# Editing a minibinder against TsaE

The target is the bacterial tRNA threonylcarbamoyladenosine biosynthesis protein TsaE, possibly one domain of it: MEKVFKTESPEETQTLGEKLGKTLKSGDVIALIGDLGAGKTCLTQGIARGVGIARGEVVSSPSYILINEYNGKIPIYHIDLYRLETAAEIADLGLGEYMESDGVCIIEWAERMADGLPDTCIKIHITWEDENTRTFKIQHSIS

The starting binder has 76 residues: QLEDYEDDPEYRELKAFIDAYQAARDRARRRAGRPPAGPSARSREEQRAHLRERRKAIFERYKPIFGIKGDYRPRR

Here is the predicted structure of the unmutated complex.
């Protein structure tokens, strides 16, 4: 199951994220897959807004913190696996508790989780087409 | 405005896709013997506090590995 969307500016990427975020519910897991600079954090800013992030929260890449929590209508857990290189390091995080929580879980560099990523998650492949254009393939395997 | 997408074709496409996904996921969880009704508001707050403590523990474990203290951290 997949749908493909295109954006032609950062503002459009945030708007796409906002539309997606309005559809999300407690327990949803969003796996973001794409190269550095493809727009994962920009999309996450939109998603967080659509979920109902609290006024005054600032969405930025977790980087060395690995996990940010944002307050809102429900908790938003923003995870970035860029800094982890091995399956053992990632398994050691025990991310299952976040993914099974009452929040929305957004994981950047989610391809690094391999078998640890649940089949029930929503995957978004982000492709950099040119400076202003991004393609988002939103997919899941539940039938 | 966050709630003004109801007539937006892109939003309608997204919503239909995600609604179908969520319905299928909920059916699959029911077939697997899904637990009873969710925890009370107090239990939810305890779970969130637990996750905050886990986040602190994860950060402290990986902080030296990532070299956040710079390069003068020795063998430990």
């Amino acid at each position: 199951m997949e749908k493909v969307f295109k954006t032609e500016s950062p503002e459009e990427t945030q708007t796409l994220g906002e539309k997606l975020g309005k559809t999300l519910k407690s327990g949803d897991v969003i796996a973001l897959i794409g190269d550095l600079g493809a727009g994962k954090t920009c999309l996450t800013q939109g998603i967080a807004r659509g979920v109902g992030i609290a006024r005054g929260e600032v969405v930025s890449s977790p980087s060395y913190i690995l996990i940010n929590e944002y307050n809102g209508k429900i908790p938003i857990y923003h995870i970035d696996l860029y800094r982890l290189e091995t399956a053992a390091e990632i398994a050691d995080l025990g991310l299952g508790e976040y993914m099974e929580s009452d929040g929305v879980c957004i994981i950047e560099w989610a391809e690094r989780m391999a078998d640890g990523l649940p089949d029930t998650c929503i995957k978004i492949h982000i492709t950099w087409e040119d400076e202003n254009t991004r393609t988002f393939k939103i997919q899941h395997s539940i039938s | 405005q966050l709630e003004d997408y109801e007539d937006d074709p892109e939003y309608r496409e997204l919503k239909a896709f995600i609604d179908a996904y969520q319905a299928a996921r909920d059916r699959a969880r029911r077939r697997a013997g899904r637990p009873p009704a969710g925890p009370s508001a107090r239990s939810r707050e305890e779970q969130r506090a637990h996750l905050r403590e886990r986040r602190k523990a994860i950060f402290e474990r990986y902080k030296p590995i990532f070299g956040i203290k710079g390069d003068y951290r020795p063998r430990r």

The site has two main patches. The binder's first helix lies against target Phe5, Lys19, Leu20, Thr23 and His140. Its second runs from target Asp102 past Glu97 and Tyr98 toward Tyr64.

All structures and binding outcomes here are predictions, with no measurements behind them. Each candidate is compared with the template, the best design so far, which is initially the starting binder.

## Along both helices

Q: Is arginine 44 to leucine likely to harm binding?

A: No, it is predicted to be neutral. This second-helix position trades a salt bridge with target Asp102 for nonpolar contact with Pro75, perhaps an even exchange. The template stays.

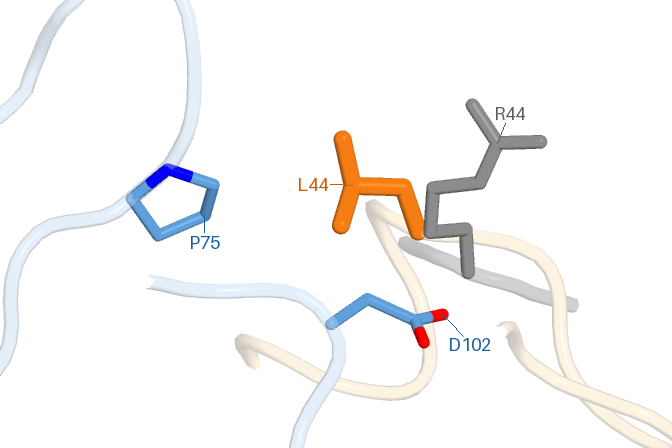
Arginine 44 to leucine beside target Pro75 and Asp102, with the old side chain gray, the new one orange and target residues blue. Throughout, dashed lines are the polar contacts of just the one model drawn; the text counts only contacts that most of the models share.

Q: Are tyrosine 11 to phenylalanine, phenylalanine 17 to leucine and isoleucine 18 to valine likely to strengthen binding?

A: No, the set is modelled as neutral and is not kept. In the first helix, Phe11 and Leu17 retain their predecessors' partners. The shorter Val18 still touches target Thr23 but exchanges Leu20 for Ile122.

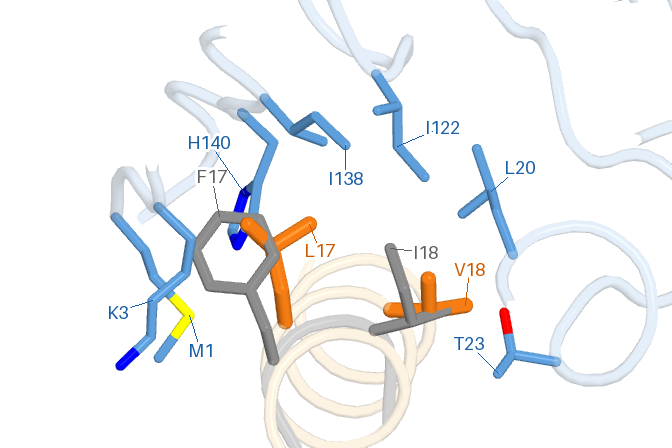
Phenylalanine 17 to leucine and isoleucine 18 to valine, among target residues including Leu20, Ile122 and His140.

Q: Is phenylalanine 59 to tyrosine worth synthesizing for tighter binding?

A: Probably not; predicted binding looks unchanged. Either ring reaches from the second helix to target Ile65, and the added hydroxyl finds no target partner. Phe59 stays.

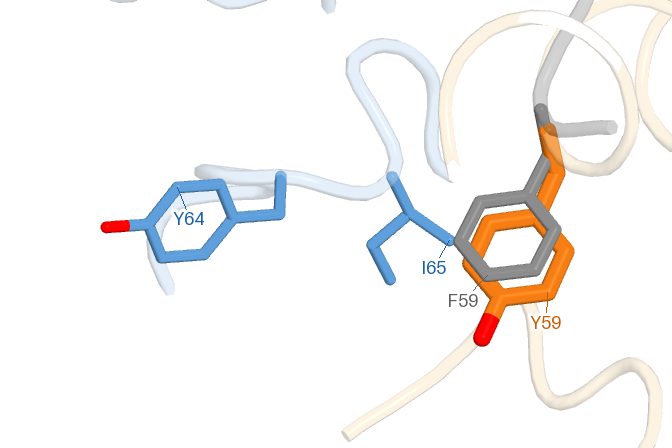
Phenylalanine 59 to tyrosine near target Tyr64 and Ile65.

## Loops and edges

Q: Should I worry that isoleucine 68 to phenylalanine might wreck binding?

A: No, in the model it leaves binding alone. Both hydrophobic side chains rest against target Tyr64 from the binder's final loop, so the ring adds no new partner. Ile68 stays.

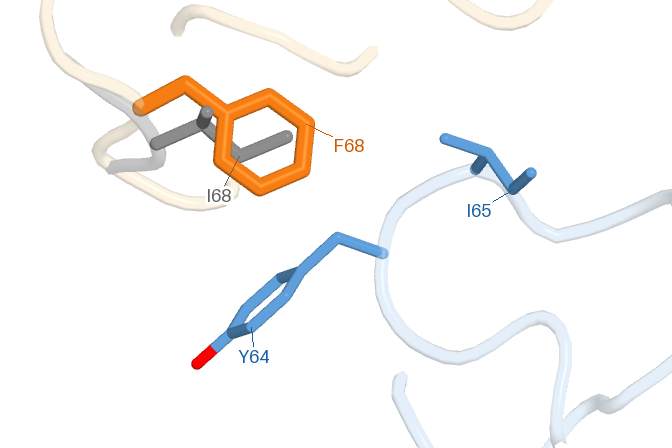
Isoleucine 68 to phenylalanine near target Tyr64 and Ile65.

Q: If we change aspartate 26 to asparagine, should the binder improve?

A: No meaningful change is expected. Charged or neutral, this first-helix position makes no lasting contact with the target. The template stands.

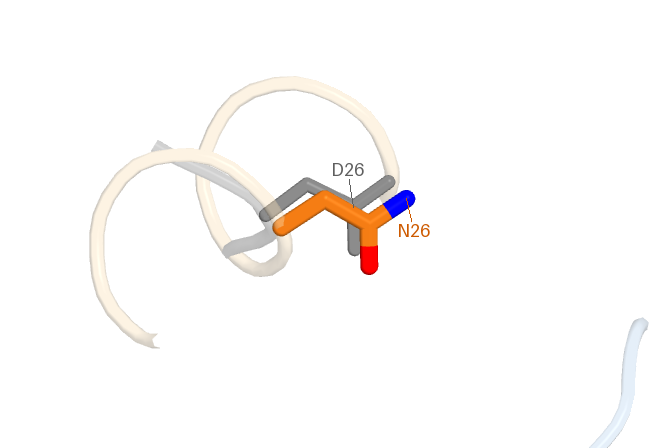
Aspartate 26 to asparagine, with no target residue close enough to draw.

Q: What happens to affinity on changing leucine 2 to alanine?

A: Predicted affinity holds steady. In the opening loop, Leu2 only grazes target Glu18, Lys22 and Arg49, so falling short of them probably costs alanine little. The edit is dropped.

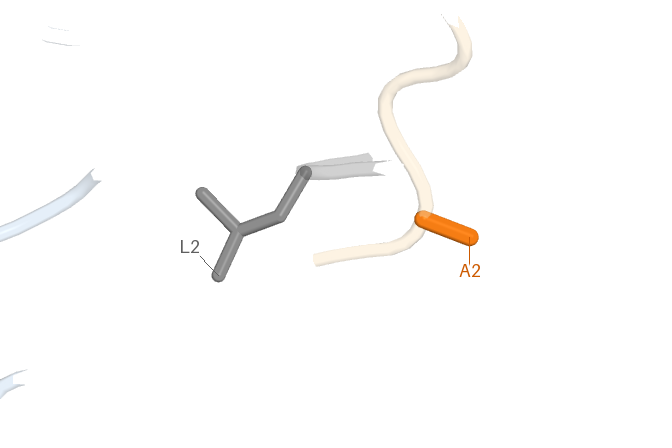
Leucine 2 to alanine, with the old binder overlaid on the new pose.

Q: Is proline 39 to glutamine likely to be harmful?

A: No, it is predicted to help, and this candidate becomes the template. Pro39 has no stable target partner, whereas Gln39 brushes target Glu100 and binder Ala37 now meets target Gly27. Removing proline's backbone constraint may let this loop settle closer, though such light contacts explain little alone.

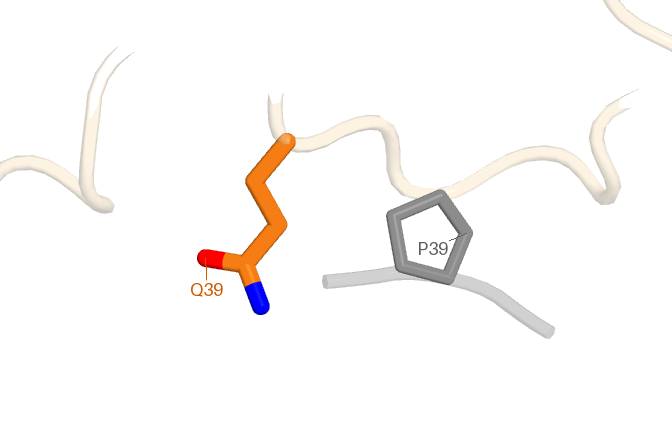
Proline 39 to glutamine, with the old binder overlaid on the new pose.

## Around the first helix

Q: Are glutamate 13 to threonine, phenylalanine 17 to tryptophan and arginine 61 to tyrosine likely to strengthen binding?

A: No, the computed effect is neutral. Trp17 adds contact with target Gln139, but Thr13 loses target Phe5 and the salt bridge to Lys3. On the second helix, Tyr61 loses the bridge to target Asp92. Gains and losses may cancel, and the template stays.

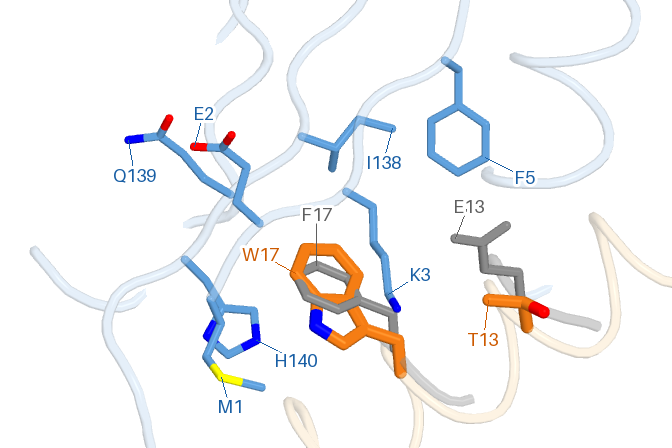
Phenylalanine 17 to tryptophan and glutamate 13 to threonine, among target residues including Lys3, Phe5 and Gln139.

Q: Is lysine 15 to alanine worth making for a tighter binder?

A: Probably not; modelled binding looks the same. Lys15 leans on target Thr23, which alanine scarcely reaches, suggesting that this contact contributes little. Lys15 remains.

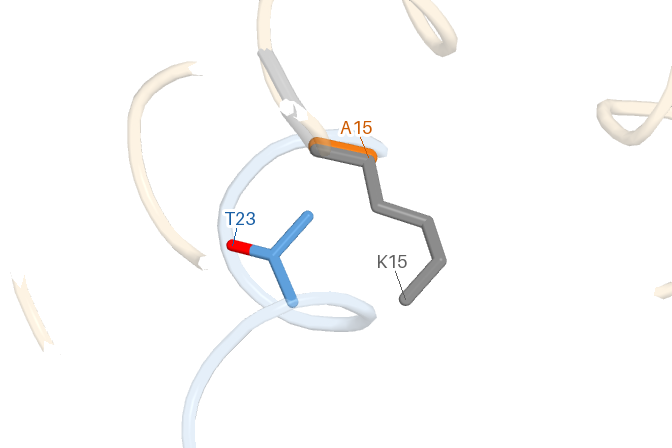
Lysine 15 to alanine beside target Thr23.

Q: Should I fear that leucine 14 to isoleucine will ruin binding?

A: No, binding is predicted to be unaffected. Moving the side chain's branch point loses target Lys19 but preserves hydrophobic contact with Phe5 and Leu20, which may matter more. Leu14 stays.

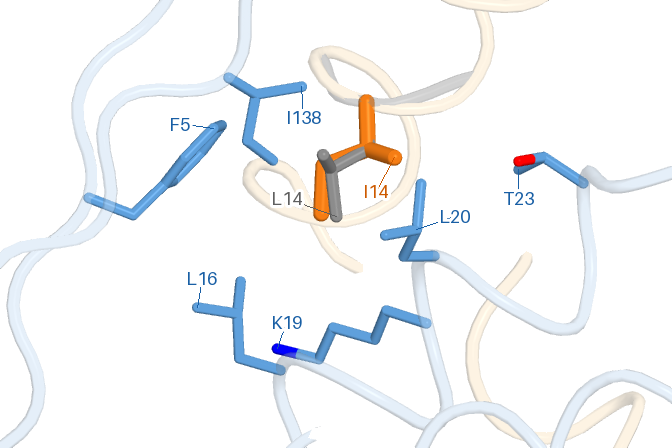
Leucine 14 to isoleucine among target residues including Phe5, Lys19 and Leu20.

Q: Should we expect improvement from glutamate 13 to alanine, leucine 14 to isoleucine and glutamine 22 to arginine?

A: No, expect no real change. Ala13 gives up target Lys3 and Phe5, and Ile14 again loses target Lys19. Arg22 turns a hydrogen bond with target Asp28 into a salt bridge, but brings positive charge near target Lys25. None is carried forward.

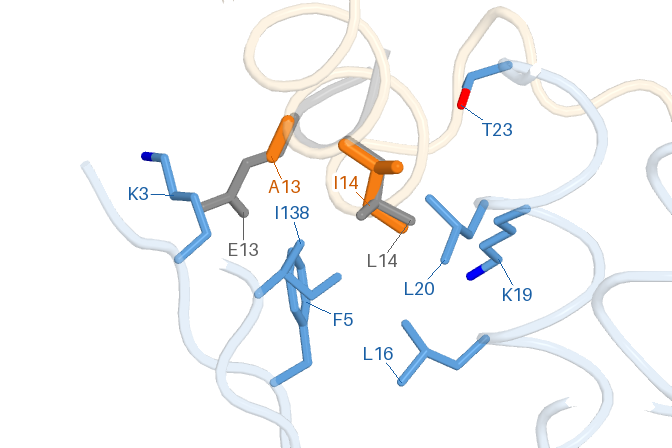
Leucine 14 to isoleucine and glutamate 13 to alanine, among target residues including Lys3, Phe5 and Leu20.

Q: What happens to affinity with tyrosine 5 to lysine, glutamate 10 to methionine and tyrosine 11 to glutamine?

A: Computed affinity holds level, so the template stays. Lys5 loses target Glu18, Lys19 and Lys22, and Met10 cannot form the salt bridge to target Lys19. Gln11 leaves target Thr23 but hydrogen-bonds to the Lys19 backbone. The contacts do not explain why so much loss is tolerated.

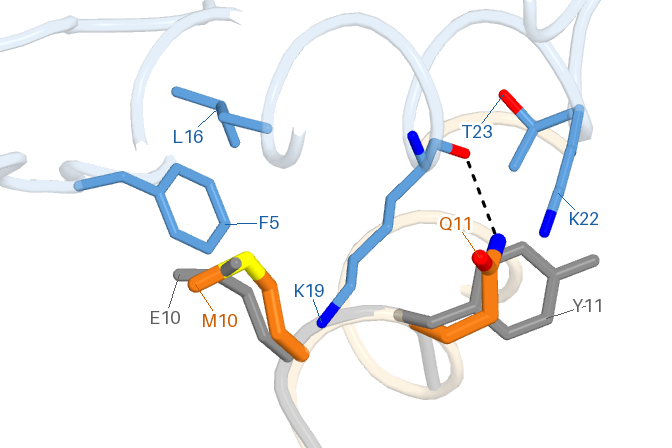
Glutamate 10 to methionine and tyrosine 11 to glutamine, among target residues including Phe5, Lys19 and Thr23.

Q: Is alanine 20 to aspartate likely to hurt binding?

A: No, the prediction is neutral. Neither residue engages the target consistently, so the new charge probably faces solvent. Ala20 stays.

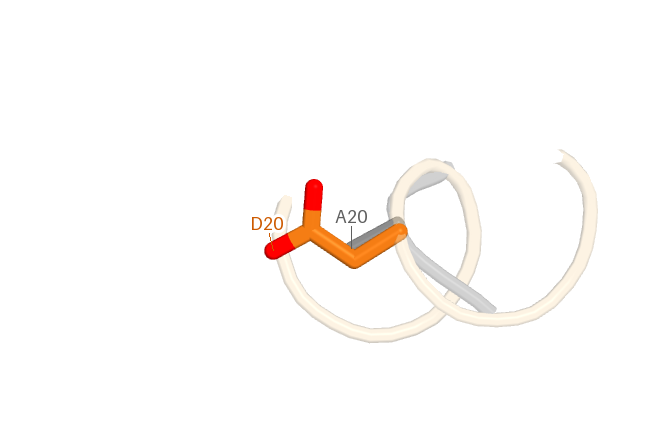
Alanine 20 to aspartate, with no target residue near enough to show.

Q: Is isoleucine 18 to valine alone likely to strengthen binding?

A: No, it is expected to be neutral. One carbon shorter, valine keeps target Thr23 and loses Leu20. Binder Phe17 picks up target Ile122 and Gln139 while leaving Glu2, possibly compensating. Ile18 stays.

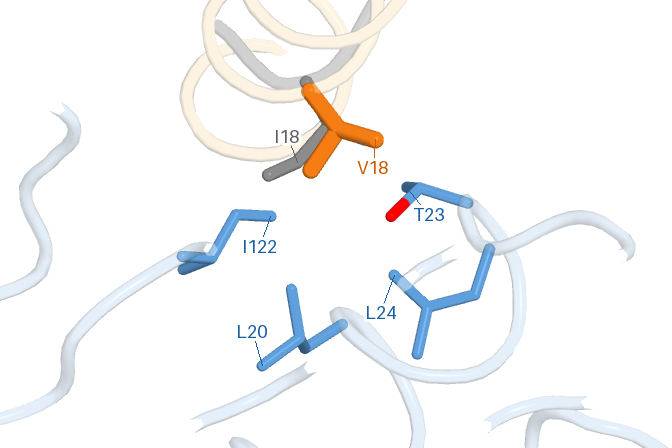
Isoleucine 18 to valine near target Leu20, Thr23, Leu24 and Ile122.

## Across both patches

Q: For tighter binding, is it worth synthesizing tyrosine 11 to phenylalanine, arginine 44 to leucine and phenylalanine 66 to arginine together?

A: Yes, predicted binding improves, and all three enter the template. Phe11 adds target Lys22, and Leu44 again trades target Asp102 for Pro75. Binder Gln39 and Ser40 now hydrogen-bond to that aspartate. At the second helix's end, Arg66 gives up target Leu66 and Leu84, keeps Arg83, and hydrogen-bonds to the backbone and side chain of target Tyr64.

These polar links may outweigh losses elsewhere, including binder Arg61's salt bridge to target Asp92. No single edit can take the credit, since Arg66 is never tried alone and the others now have a different background.

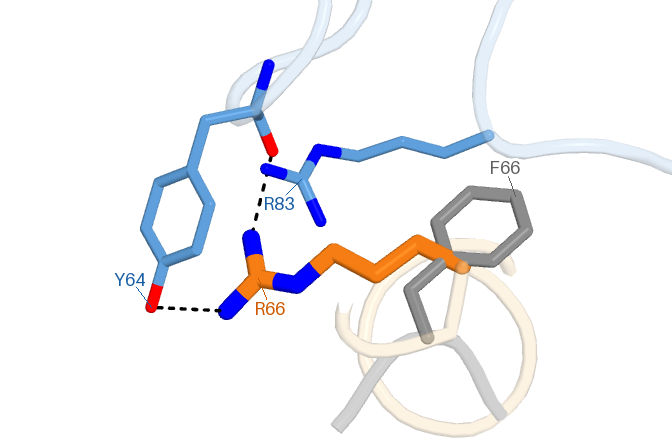
Phenylalanine 66 to arginine beside target Tyr64 and Arg83, with the old binder overlaid on the new pose.

Q: Should I worry about alanine 24 to phenylalanine, glycine 38 to threonine and serine 40 to alanine?

A: Yes, binding is predicted to worsen greatly, so the template stays. Phe24 touches target Ile142 just as alanine does. In the connecting loop, Thr38 loses glycine's light contacts and Ala40 loses the hydrogen bonds to target Asp102. Binder Arg29 and Arg34 also lose their salt bridges to target Glu100. A displaced loop is a plausible cause, though no edit is isolated.

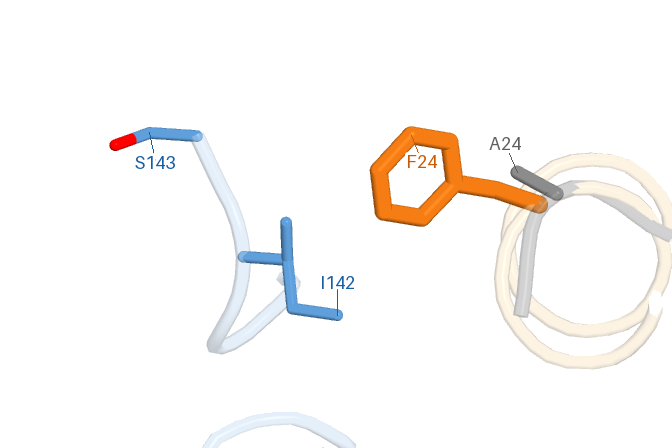
Alanine 24 to phenylalanine beside target Ile142 and Ser143.

Q: If we introduce isoleucine 18 to valine, leucine 51 to isoleucine and glycine 67 to isoleucine, should the binder improve?

A: No, a large decline is expected, and the edits are discarded. Val18 swaps target Leu20 for Leu24. In the second helix, Ile51 loses target Glu97 and its backbone hydrogen bond to Tyr98. Ile67 loses glycine's backbone bond to target Arg83. Since Val18 alone is neutral on an earlier template, suspicion falls on positions 51 and 67, where branching near the backbone may distort the fit.

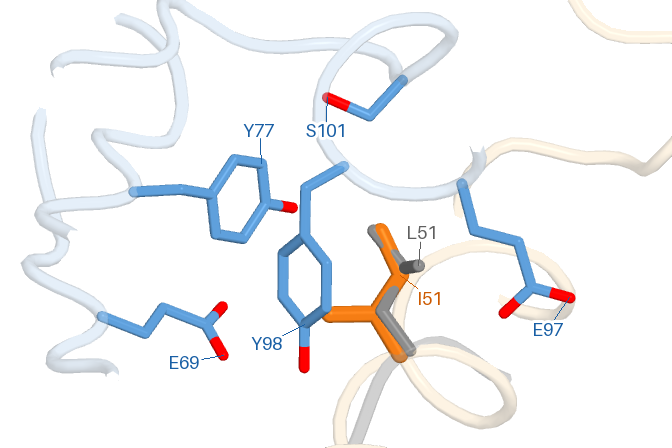
Leucine 51 to isoleucine among target residues including Tyr77, Glu97 and Tyr98.

Q: What happens to affinity with tyrosine 5 to arginine, phenylalanine 11 to threonine and histidine 50 to asparagine?

A: Predicted affinity falls, and the template stays. Arg5 loses target Glu18, Lys19 and Lys22, Thr11 only skims target Lys19, and Asn50 loses the hydrogen bond to target Glu97. An earlier candidate tolerates losing Tyr5, so the small residue at 11, the edit at 50 or the combination may be responsible.

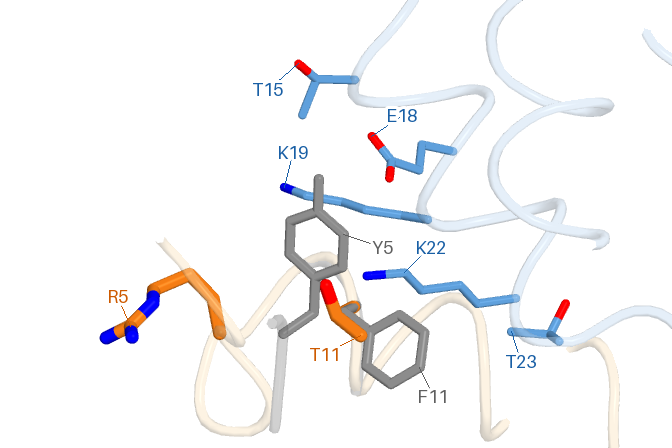
Tyrosine 5 to arginine and phenylalanine 11 to threonine, among target residues including Glu18, Lys19 and Lys22.

## The whole interface

The best design carries tyrosine 11 to phenylalanine, proline 39 to glutamine, arginine 44 to leucine and phenylalanine 66 to arginine. It is predicted to bind far better than the start, with a confidently modelled interface: QLEDYEDDPEFRELKAFIDAYQAARDRARRRAGRPPAGQSARSLEEQRAHLRERRKAIFERYKPIRGIKGDYRPRR

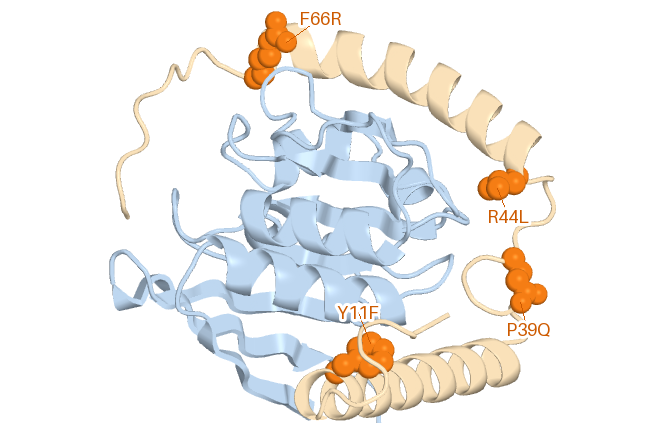
The final complex, with the target pale blue, the binder pale orange and side chains that differ from the start as orange spheres.

On the binder's first helix, the predictions favor hydrophobic side chains at 11, 14, 17 and 18, facing the target surface around Phe5, Leu20 and Thr23. Conservative swaps are tolerated there, as is Gln11 in one combination.

In the connecting loop, they favor glutamine over proline at 39, alongside Gly38 and a Ser40 that hydrogen-bonds to target Asp102. From the second helix onward, the favored design sets Leu44 against target Pro75, His50 against target Glu97 and Leu51 against target Tyr77 and Tyr98. Arg66 donates hydrogen bonds to target Tyr64, and Gly67's backbone meets target Arg83.

The predictions disfavor combinations that enlarge Gly38 while removing Ser40's hydroxyl, put isoleucine at 51 and 67, or strip the rings from 5, 11 and 50. Each warning applies to the group of edits, since their separate effects remain unknown.